Q: What surface of the target does the binder cover?

A: A largely hydrophobic, helical face of MJ1205, a UPF0058 protein from Methanococcales, with charged residues around its rim. The structures and binding effects described here are plausible, but all are computed rather than measured.

Q: The target sequence is: MHKDELIQLHQLLIYLRKYIEKKYNCDNNEFKEYDELNIYPHHIHRTKAEHIYTIFLLSSIIAKILSDNGKIPRSVSNLLRVSGEKIKKEIQRKRCKIKNTNT

The starting design, a three-helix minibinder, is: MEMSLEEIIDRLEYLLKRFEKDDDDDDGDGDRKKYKKLRLLLKVLIAILKVVEKSTEEDPEELEKLPKRYIEELKKVDD

Predicted complex (target, then binder):
């Protein structure tokens, strides 16, 4: 999988975020967890795994908003959240390994 | 710049086709699983958005007809 296509997907989810925010008059707090990561599409130095995690996180938040507005079942948003958390844990585990072997 | 929901769906479908054409890189089992999960996420997301696009005209019960197969496949990959 090419990183530039992954970044394109990440950017596309930002467009989707804007669409959802406008359509459902979302509070800025809905995306606070994503914004606190400070991983955005133009951060090309971030790893593929980090961008994949942010894509899962964005998707889970969008799914939550849709669920809150009766558009999809809540189980879908929960699934996306769980899937993303496994990716996050893998990133954190690899980060600890790098730190232990790095000078 | 604003994108319509239809444009977003079209671009998501394009990226999914791109990702499905890529051979799985020999990056190891962990990386292969992440890419498989991502392709399944895209399938789920596209299905969700198509339901949302239709639900402005249709019954909320159509939402329960989301493609459960993709959802179940994603659960399997997580195991």
């Amino acid at each position: 999988m090419h990183k530039d296509e992954l970044i394109q997907l990440h950017q596309l989810l930002i467009y989707l975020r804007k669409y959802i925010e406008k359509k459902y008059n979302c509070d800025n707090n809905e995306f606070k967890e994503y914004d606190e990561l400070n991983i955005y599409p133009h951060h090309i130095h971030r790893t593929k795994a980090e961008h994949i995690y942010t894509i899962f996180l964005l998707s889970s938040i969008i799914a939550k908003i849709l669920s809150d507005n009766g558009k999809i079942p809540r189980s879908v948003s929960n699934l996306l959240r769980v899937s993303g958390e496994k990716i996050k844990k893998e990133i954190q585990r690899k980060r600890c390994k790098i730190k232990n072997t790095n000078t | 710049m604003e994108m319509s929901l239809e444009e977003i769906i079209d671009r998501l479908e394009y990226l999914l086709k791109r990702f499905e054409k890529d051979d799985d890189d020999d990056d190891g089992d962990g990386d292969r699983k992440k890419y498989k999960k991502l392709r399944l996420l895209l399938k789920v997301l596209i299905a969700i958005l198509k339901v949302v696009e239709k639900s402005t005209e249709e019954d909320p019960e159509e939402l329960e007809k989301l493609p459960k197969r993709y959802i179940e496949e994603l659960k399997k990959v997580d195991d």

Binder L15 lies against target Q8 and L9, L41 sits among target I55, F56, S59 and L80, and L66 makes no lasting contact. How does L15F+L41A+L66K affect recognition?

A: Predicted recognition looks essentially the same, so the start remains the running best. F15 additionally reaches target E5 and L12, A41 keeps only target F56, and K66 stays unengaged. A gain at 15 may offset a loss at 41.

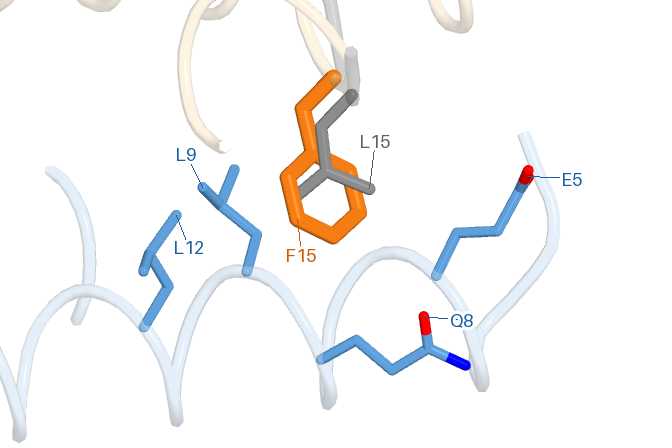
L15F beside target E5, Q8, L9 and L12, with the old side chain gray, the new one orange and target residues blue. Each close-up shows one of several predicted models, with close polar atoms joined by dashes; the description keeps to bonds found in a majority of the models.

Q: Binder loop residue D22 sits near the like-charged target E5. In helix 2, V51 grazes target K71 and V52 meets target L66. Is D22R+V51I+V52L an upgrade or a downgrade?

A: A predicted upgrade, and all three substitutions enter the running best. R22 forms a salt bridge with target E5 and a hydrogen bond with H2. L52 adds target K71, while I51 has no stable partner. Relieving charge repulsion plausibly helps, though no substitution is isolated.

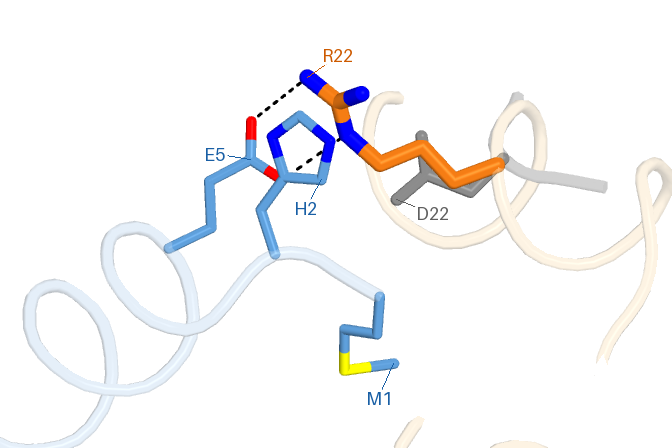
D22R with target M1, H2 and E5.

Q: Binder F19, in helix 1, rests against target M1, E5 and L9, and R22 holds target H2 and E5. True or false: F19M+R22I would favor binding.

A: False; it is predicted to disfavor binding. M19 retains only target M1, and I22 touches target E5 without polar bonds. Losing the ring's broad coverage, the arginine's bonds or both could be responsible.

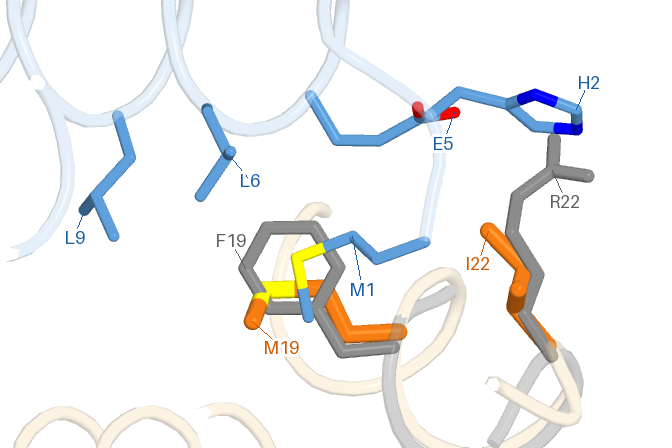
R22I and F19M with target M1, H2, E5, L6 and L9.

Q: Binder M1 brushes target Y15, L5 meets target Y19, and L49 meets target L16. What does M1W+L5V+L49I do to recognition?

A: It looks essentially unchanged in the model, and the running best stays. W1 finds no lasting partner, while V5 and I49 keep the original ones. Those two sites seem to tolerate other aliphatic shapes.

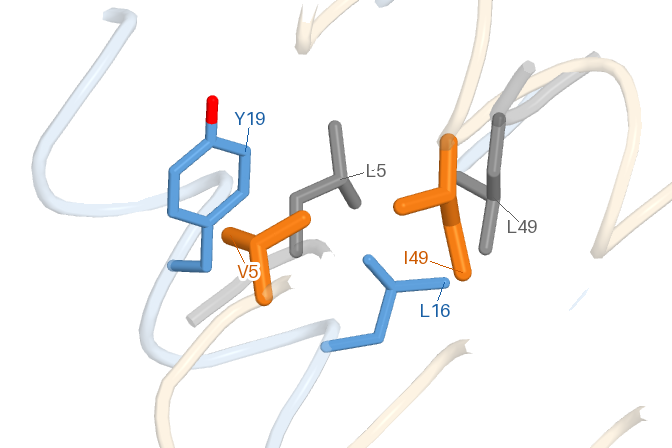
L5V and L49I with target L16 and Y19.

Q: Binder F19 covers target M1, E5 and L9, and loop residue S55 is unengaged. D78, in helix 3, hydrogen-bonds to target S83 and, through backbone, to K86. Upgrade or downgrade for F19M+S55G+D78I?

A: A predicted downgrade. M19 again keeps only target M1, and G55 touches nothing consistently. I78 preserves the backbone bond, but its side chain cannot hydrogen-bond to target S83. The losses at 19 and 78 may both matter.

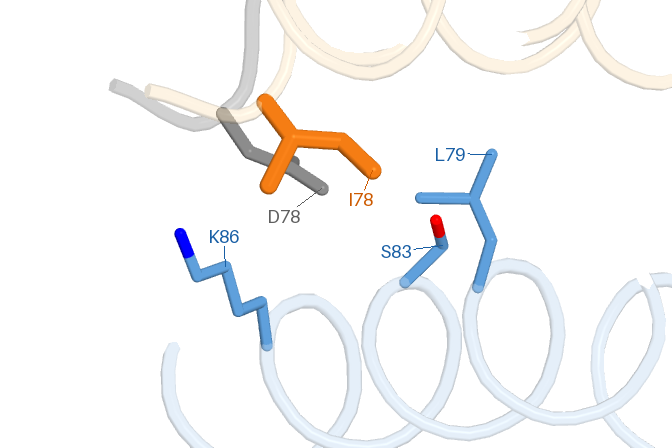
D78I with target L79, S83 and K86.

Q: Binder L12 faces target L12, F19 covers target M1, E5 and L9, and L41 nestles among target I55, F56, S59 and L80. True or false: L12A+F19W+L41Y would favor binding.

A: False; modelled binding weakens, and the binder settles differently. A12 hardly reaches the target, W19 extends to target L6 and I52, and Y41 leaves target I55 and F56 for S60, G84 and I87. The larger rings may not fit the original arrangement.

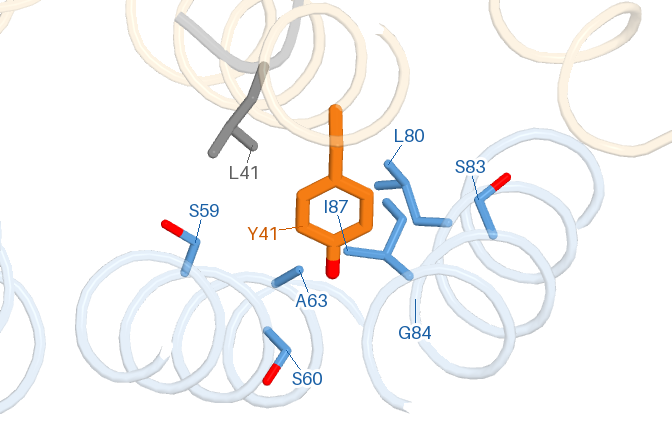
L41Y with target S59, S60, A63, L80, S83, G84 and I87.

Q: Starting from those same contacts at binder L12, F19 and L41, how does L12F+F19L+L41E affect recognition?

A: Predicted recognition suffers greatly. F12 adds target L9 and L13, but L19 loses target L9, and E41 keeps only target F56 and L80. A carboxylate is costly to strip of water and place among hydrophobic groups, making E41 a likely contributor.

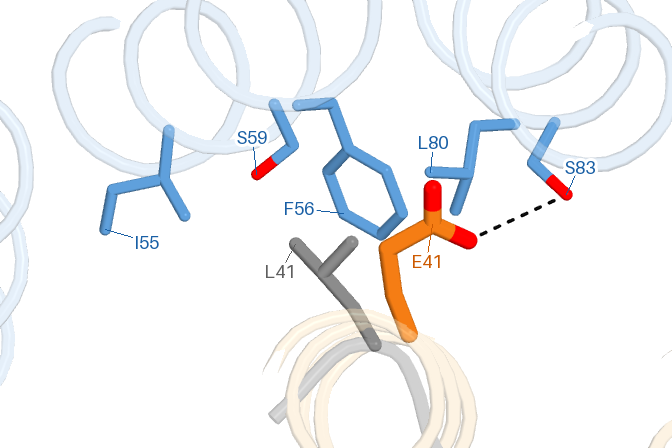
L41E with target I55, F56, S59, L80 and S83.

Q: Binder L5 touches target Y19, R18 forms a salt bridge with target E5, and L41 occupies the pocket by target F56. Is L5E+R18Q+L41A an upgrade or a downgrade?

A: A large predicted downgrade. Binder E5 still meets target Y19, Q18 loses the salt bridge, and A41 keeps only target F56. L41A also appears in a neutral mutant, so the helix 1 substitutions, or the absence of a compensating F15, probably matter here.

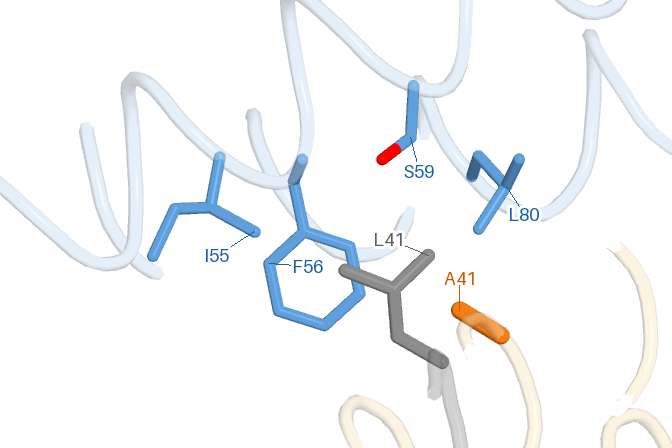
L41A with target I55, F56, S59 and L80.

Q: Binder R22 bonds with target H2 and E5, L42 meets target L9, and L49 meets target L16. True or false: R22I+L42I+L49I would favor binding.

A: False; predicted binding is about the same, and nothing is carried forward. I22 lies against target H2 without polar bonds, while I42 and I49 keep their partners. Arginine thus seems dispensable, which points toward F19M in the earlier F19M+R22I loss.

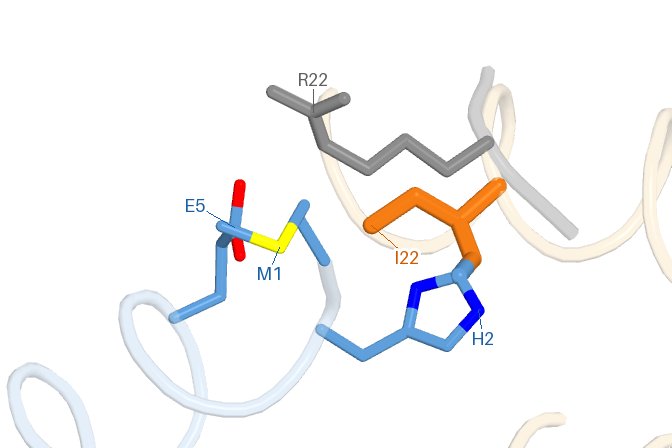
R22I with target M1, H2 and E5.

Q: Binder L41 contacts target I55, F56, S59 and L80, and its neighbor L42 contacts target L9. What happens to recognition with L41I+L42I?

A: It suffers in the prediction. I42 keeps target L9, but I41 loses target I55 and S59, and binder K37 loses its hydrogen bonds to target S83. Since L42I appears tolerated elsewhere, position 41 is the likelier cause: branching nearer the backbone may suit this pocket poorly.

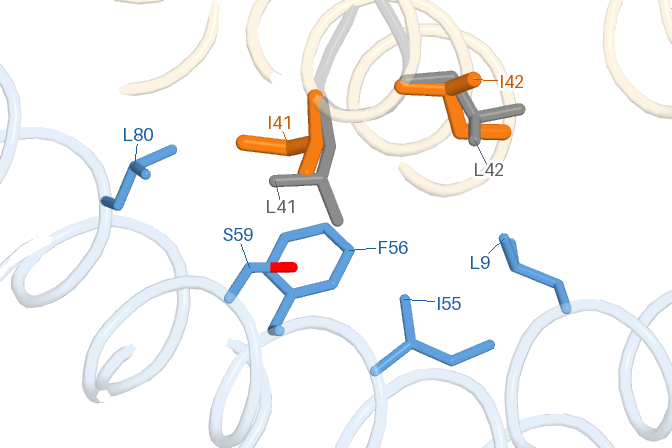
L41I and L42I with target L9, I55, F56, S59 and L80.

Q: Binder K34 lies along target A49, I52 and I87, near the like-charged K94, and L41 fills its pocket. Upgrade or downgrade for K34Q+L41I?

A: A computed downgrade. Q34 only skims the target, and I41 again loses target I55 and S59. Any relief from charge repulsion is apparently outweighed by poorer packing.

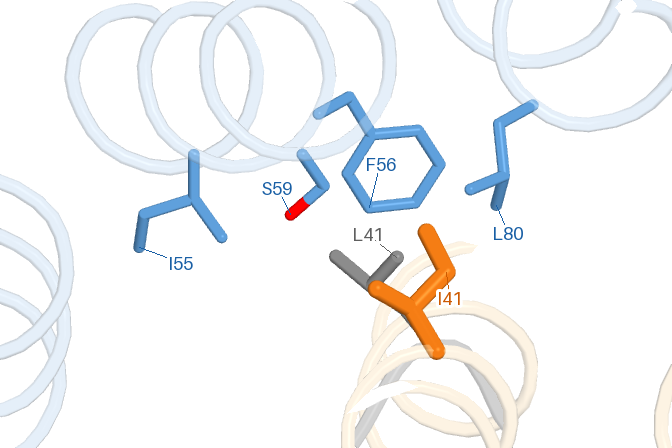
L41I with target I55, F56, S59 and L80.

Q: Binder D23 has no stable partner, L41 sits in its pocket, and L52 touches target L66 and K71. True or false: D23N+L41V+L52Y would favor binding.

A: False; it is expected to disfavor binding. N23 stays unengaged, and Y52 gains a hydrogen bond to target Y24. V41, however, loses target I55 and S59, as isoleucine does, which may outweigh the new bond.

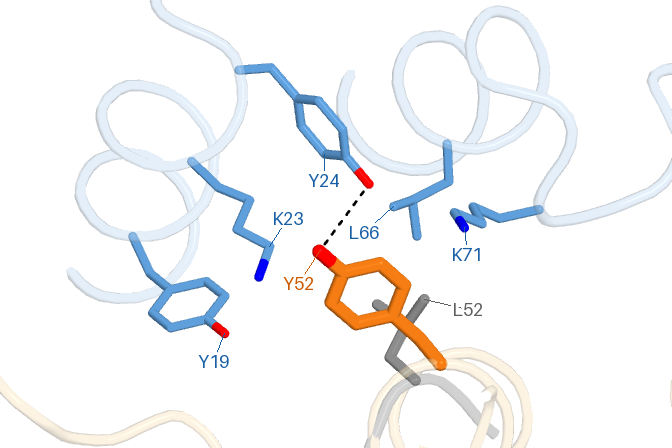
L52Y with target Y19, K23, Y24, L66 and K71.

Q: In binder helix 2, Y35 touches target M1 and I52, K37 hydrogen-bonds to target S83, and L42 meets target L9. How does Y35F+K37Y+L42F affect recognition?

A: Modelled recognition suffers. F35 loses target I52, and F42 adds target M1. Y37 spreads over target F56, S83, K86 and I87 but makes no hydrogen bond. Extra aromatic contact may be a poor replacement for that polar anchor.

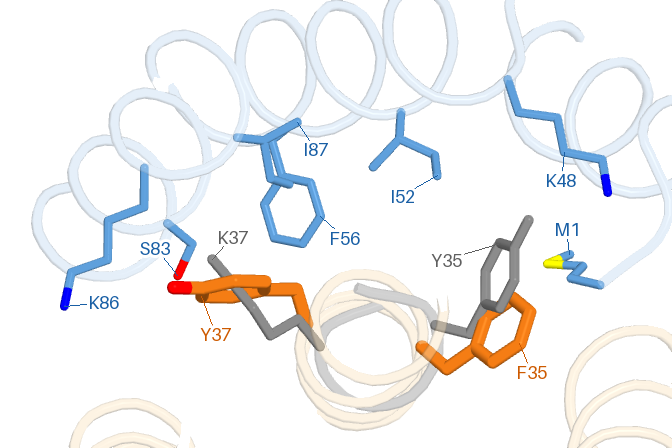
K37Y and Y35F with target M1, K48, I52, F56, S83, K86 and I87.

Q: Binder K34 runs along target A49, I52 and I87, L41 sits by target F56, and D78 bonds with target S83 and K86. Is K34H+L41Y+D78L an upgrade or a downgrade?

A: A large downgrade, by prediction. H34 touches only target I91. Y41 hydrogen-bonds to the backbone of target L80 but loses I55 and S59. Both L78 and binder K37 lack hydrogen bonds to target S83, so disruption of this polar patch probably contributes.

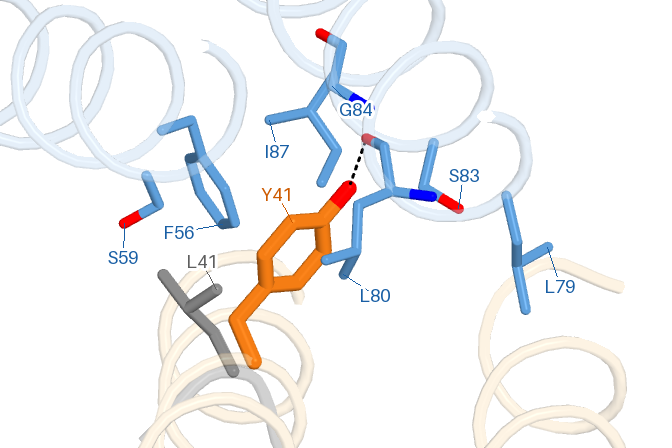
L41Y with target F56, S59, L79, L80, S83, G84 and I87.

Q: Binder M3 touches target L12 and Y15, I8 touches target Y15 and L16, and L42 meets target L9. True or false: M3I+I8Y+L42W would favor binding.

A: False; it is predicted to strongly disfavor binding. I3 just grazes target Y15, Y8 trades target L16 for L12, and W42 adds target M1. The rings may crowd the interface, though the contacts do not explain so large a drop.

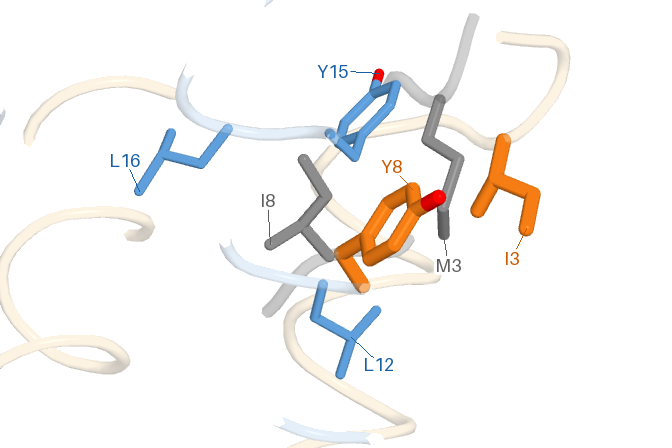
I8Y and M3I with target L12, Y15 and L16.

Q: Binder L45, in helix 2, touches target S59, and D78 bonds with target S83 and K86. What is the effect of L45F+D78I on recognition?

A: It suffers badly in the model. F45 adds target L13, L16, I62 and L80, while I78 leaves target S83 for L79 and V82. The ring may wedge the helices out of position, compounding the lost hydrogen bond. More contacts need not mean a better fit.

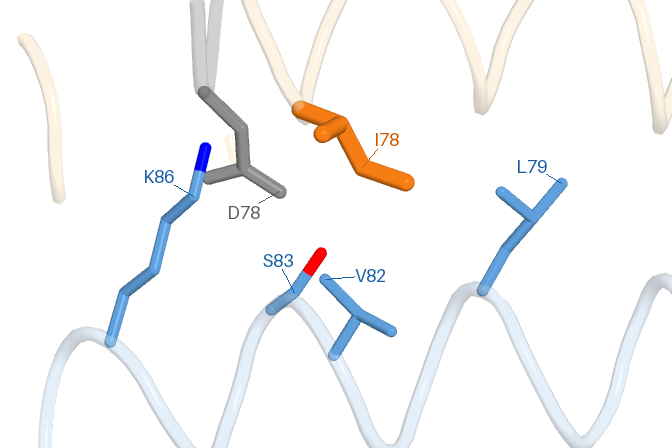
D78I with target L79, V82, S83 and K86.

Q: Along binder helix 1, I8 meets target Y15 and L16, L12 meets target L12, and L15 covers target E5, Q8, L9 and L12. Upgrade or downgrade for I8M+L12W+L15P?

A: A predicted downgrade. M8 adds target Y19 and W12 adds target L13 and L16, but P15 keeps only target L9. Proline cannot donate a helical backbone hydrogen bond, so it may also distort the helix.

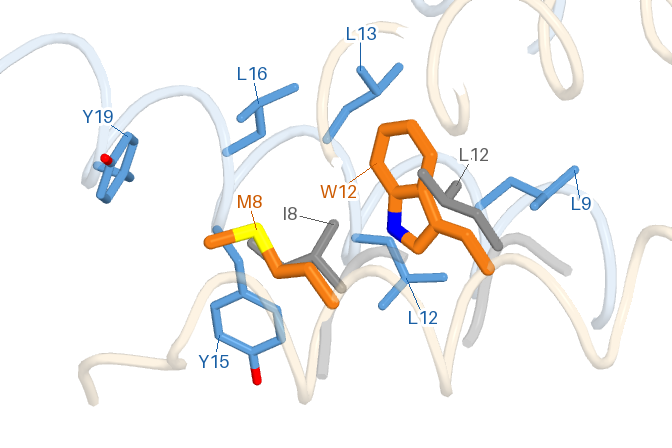
I8M and L12W with target L9, L12, L13, Y15, L16 and Y19.

Q: Binder F19 covers target M1, E5 and L9, and I48 touches target I72. True or false: F19N+I48K would favor binding.

A: False; computed binding weakens. N19 retains only target M1, and K48 still meets target I72. Both put polar groups against hydrophobic partners, a likely cost.

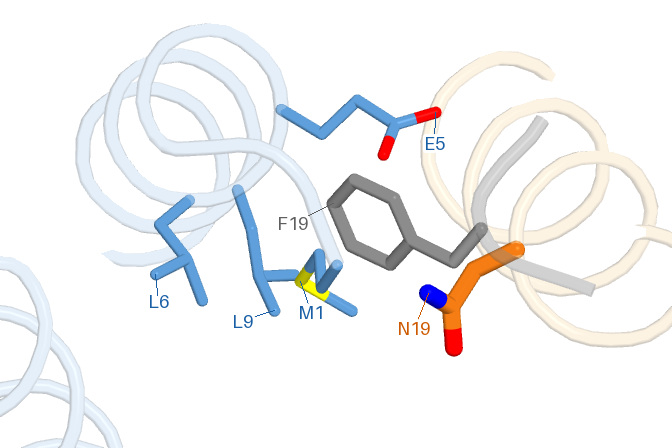
F19N with target M1, E5, L6 and L9.

Q: Binder R11, in helix 1, leans on target L12, and P67, in helix 3, has no lasting contact. How does R11S+P67L affect recognition?

A: Predicted recognition improves, and both substitutions join the running best. S11 still touches target L12, and L67 lightly brushes target V76. The contacts explain little. Removing proline may steady helix 3, or serine may spare a charge beside a hydrophobic residue.

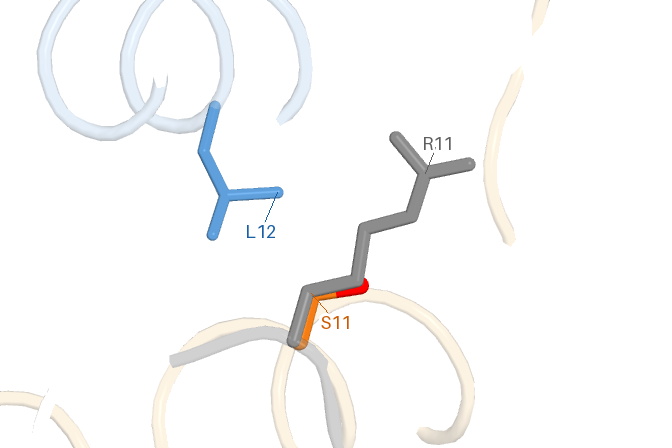
R11S with target L12.

Q: Which design is best overall?

A: That mutant, carrying R11S+D22R+V51I+V52L+P67L. It is predicted to bind far better than the start, with a confidently modelled interface.

Its sequence is: MEMSLEEIIDSLEYLLKRFEKRDDDDDGDGDRKKYKKLRLLLKVLIAILKILEKSTEEDPEELEKLLKRYIEELKKVDD

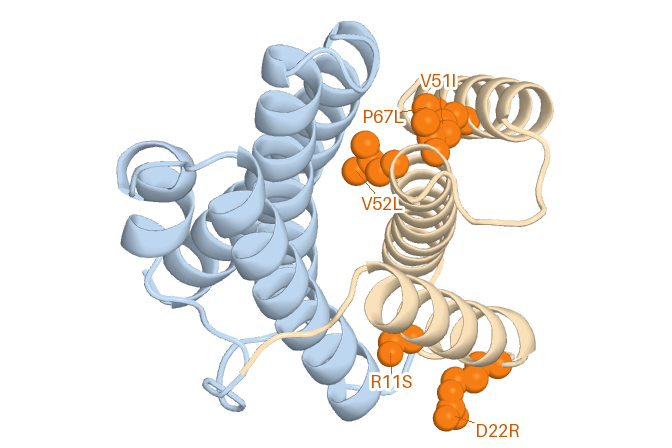
The final complex, with the target pale blue, the binder pale orange and side chains that differ from the start as orange spheres.

Q: What does this target want from a binder?

A: The predictions favor a closely fitted hydrophobic center with polar anchors around it, though substitutions come in groups, so individual roles are inferred. Leucine suits binder position 41, among target I55, F56, S59 and L80. Every replacement there accompanies a loss, except alanine alongside L15F and L66K. Phenylalanine suits binder 19, over target M1 and L9, where no mutant with a replacement holds level. Aliphatic side chains suit binder 8, 12, 42, 45, 48, 49 and 52, with isoleucine apparently tolerated at 42 and 49.

At the rim, the predictions favor binder K37 and D78 hydrogen-bonding to target S83, K34 along target I52 and I87, and R18 paired with target E5. Nearby, binder 22 seems best without a negative charge: arginine serves, and isoleucine appears acceptable. The favored design also has serine at 11 and leucine at 67.

The predictions argue against charges in the hydrophobic center, prolines within helices, hydrophobic replacements for the partners of target S83, and bulky rings at binder 8, 12, 41, 42 or 45, even where they touch more of the target.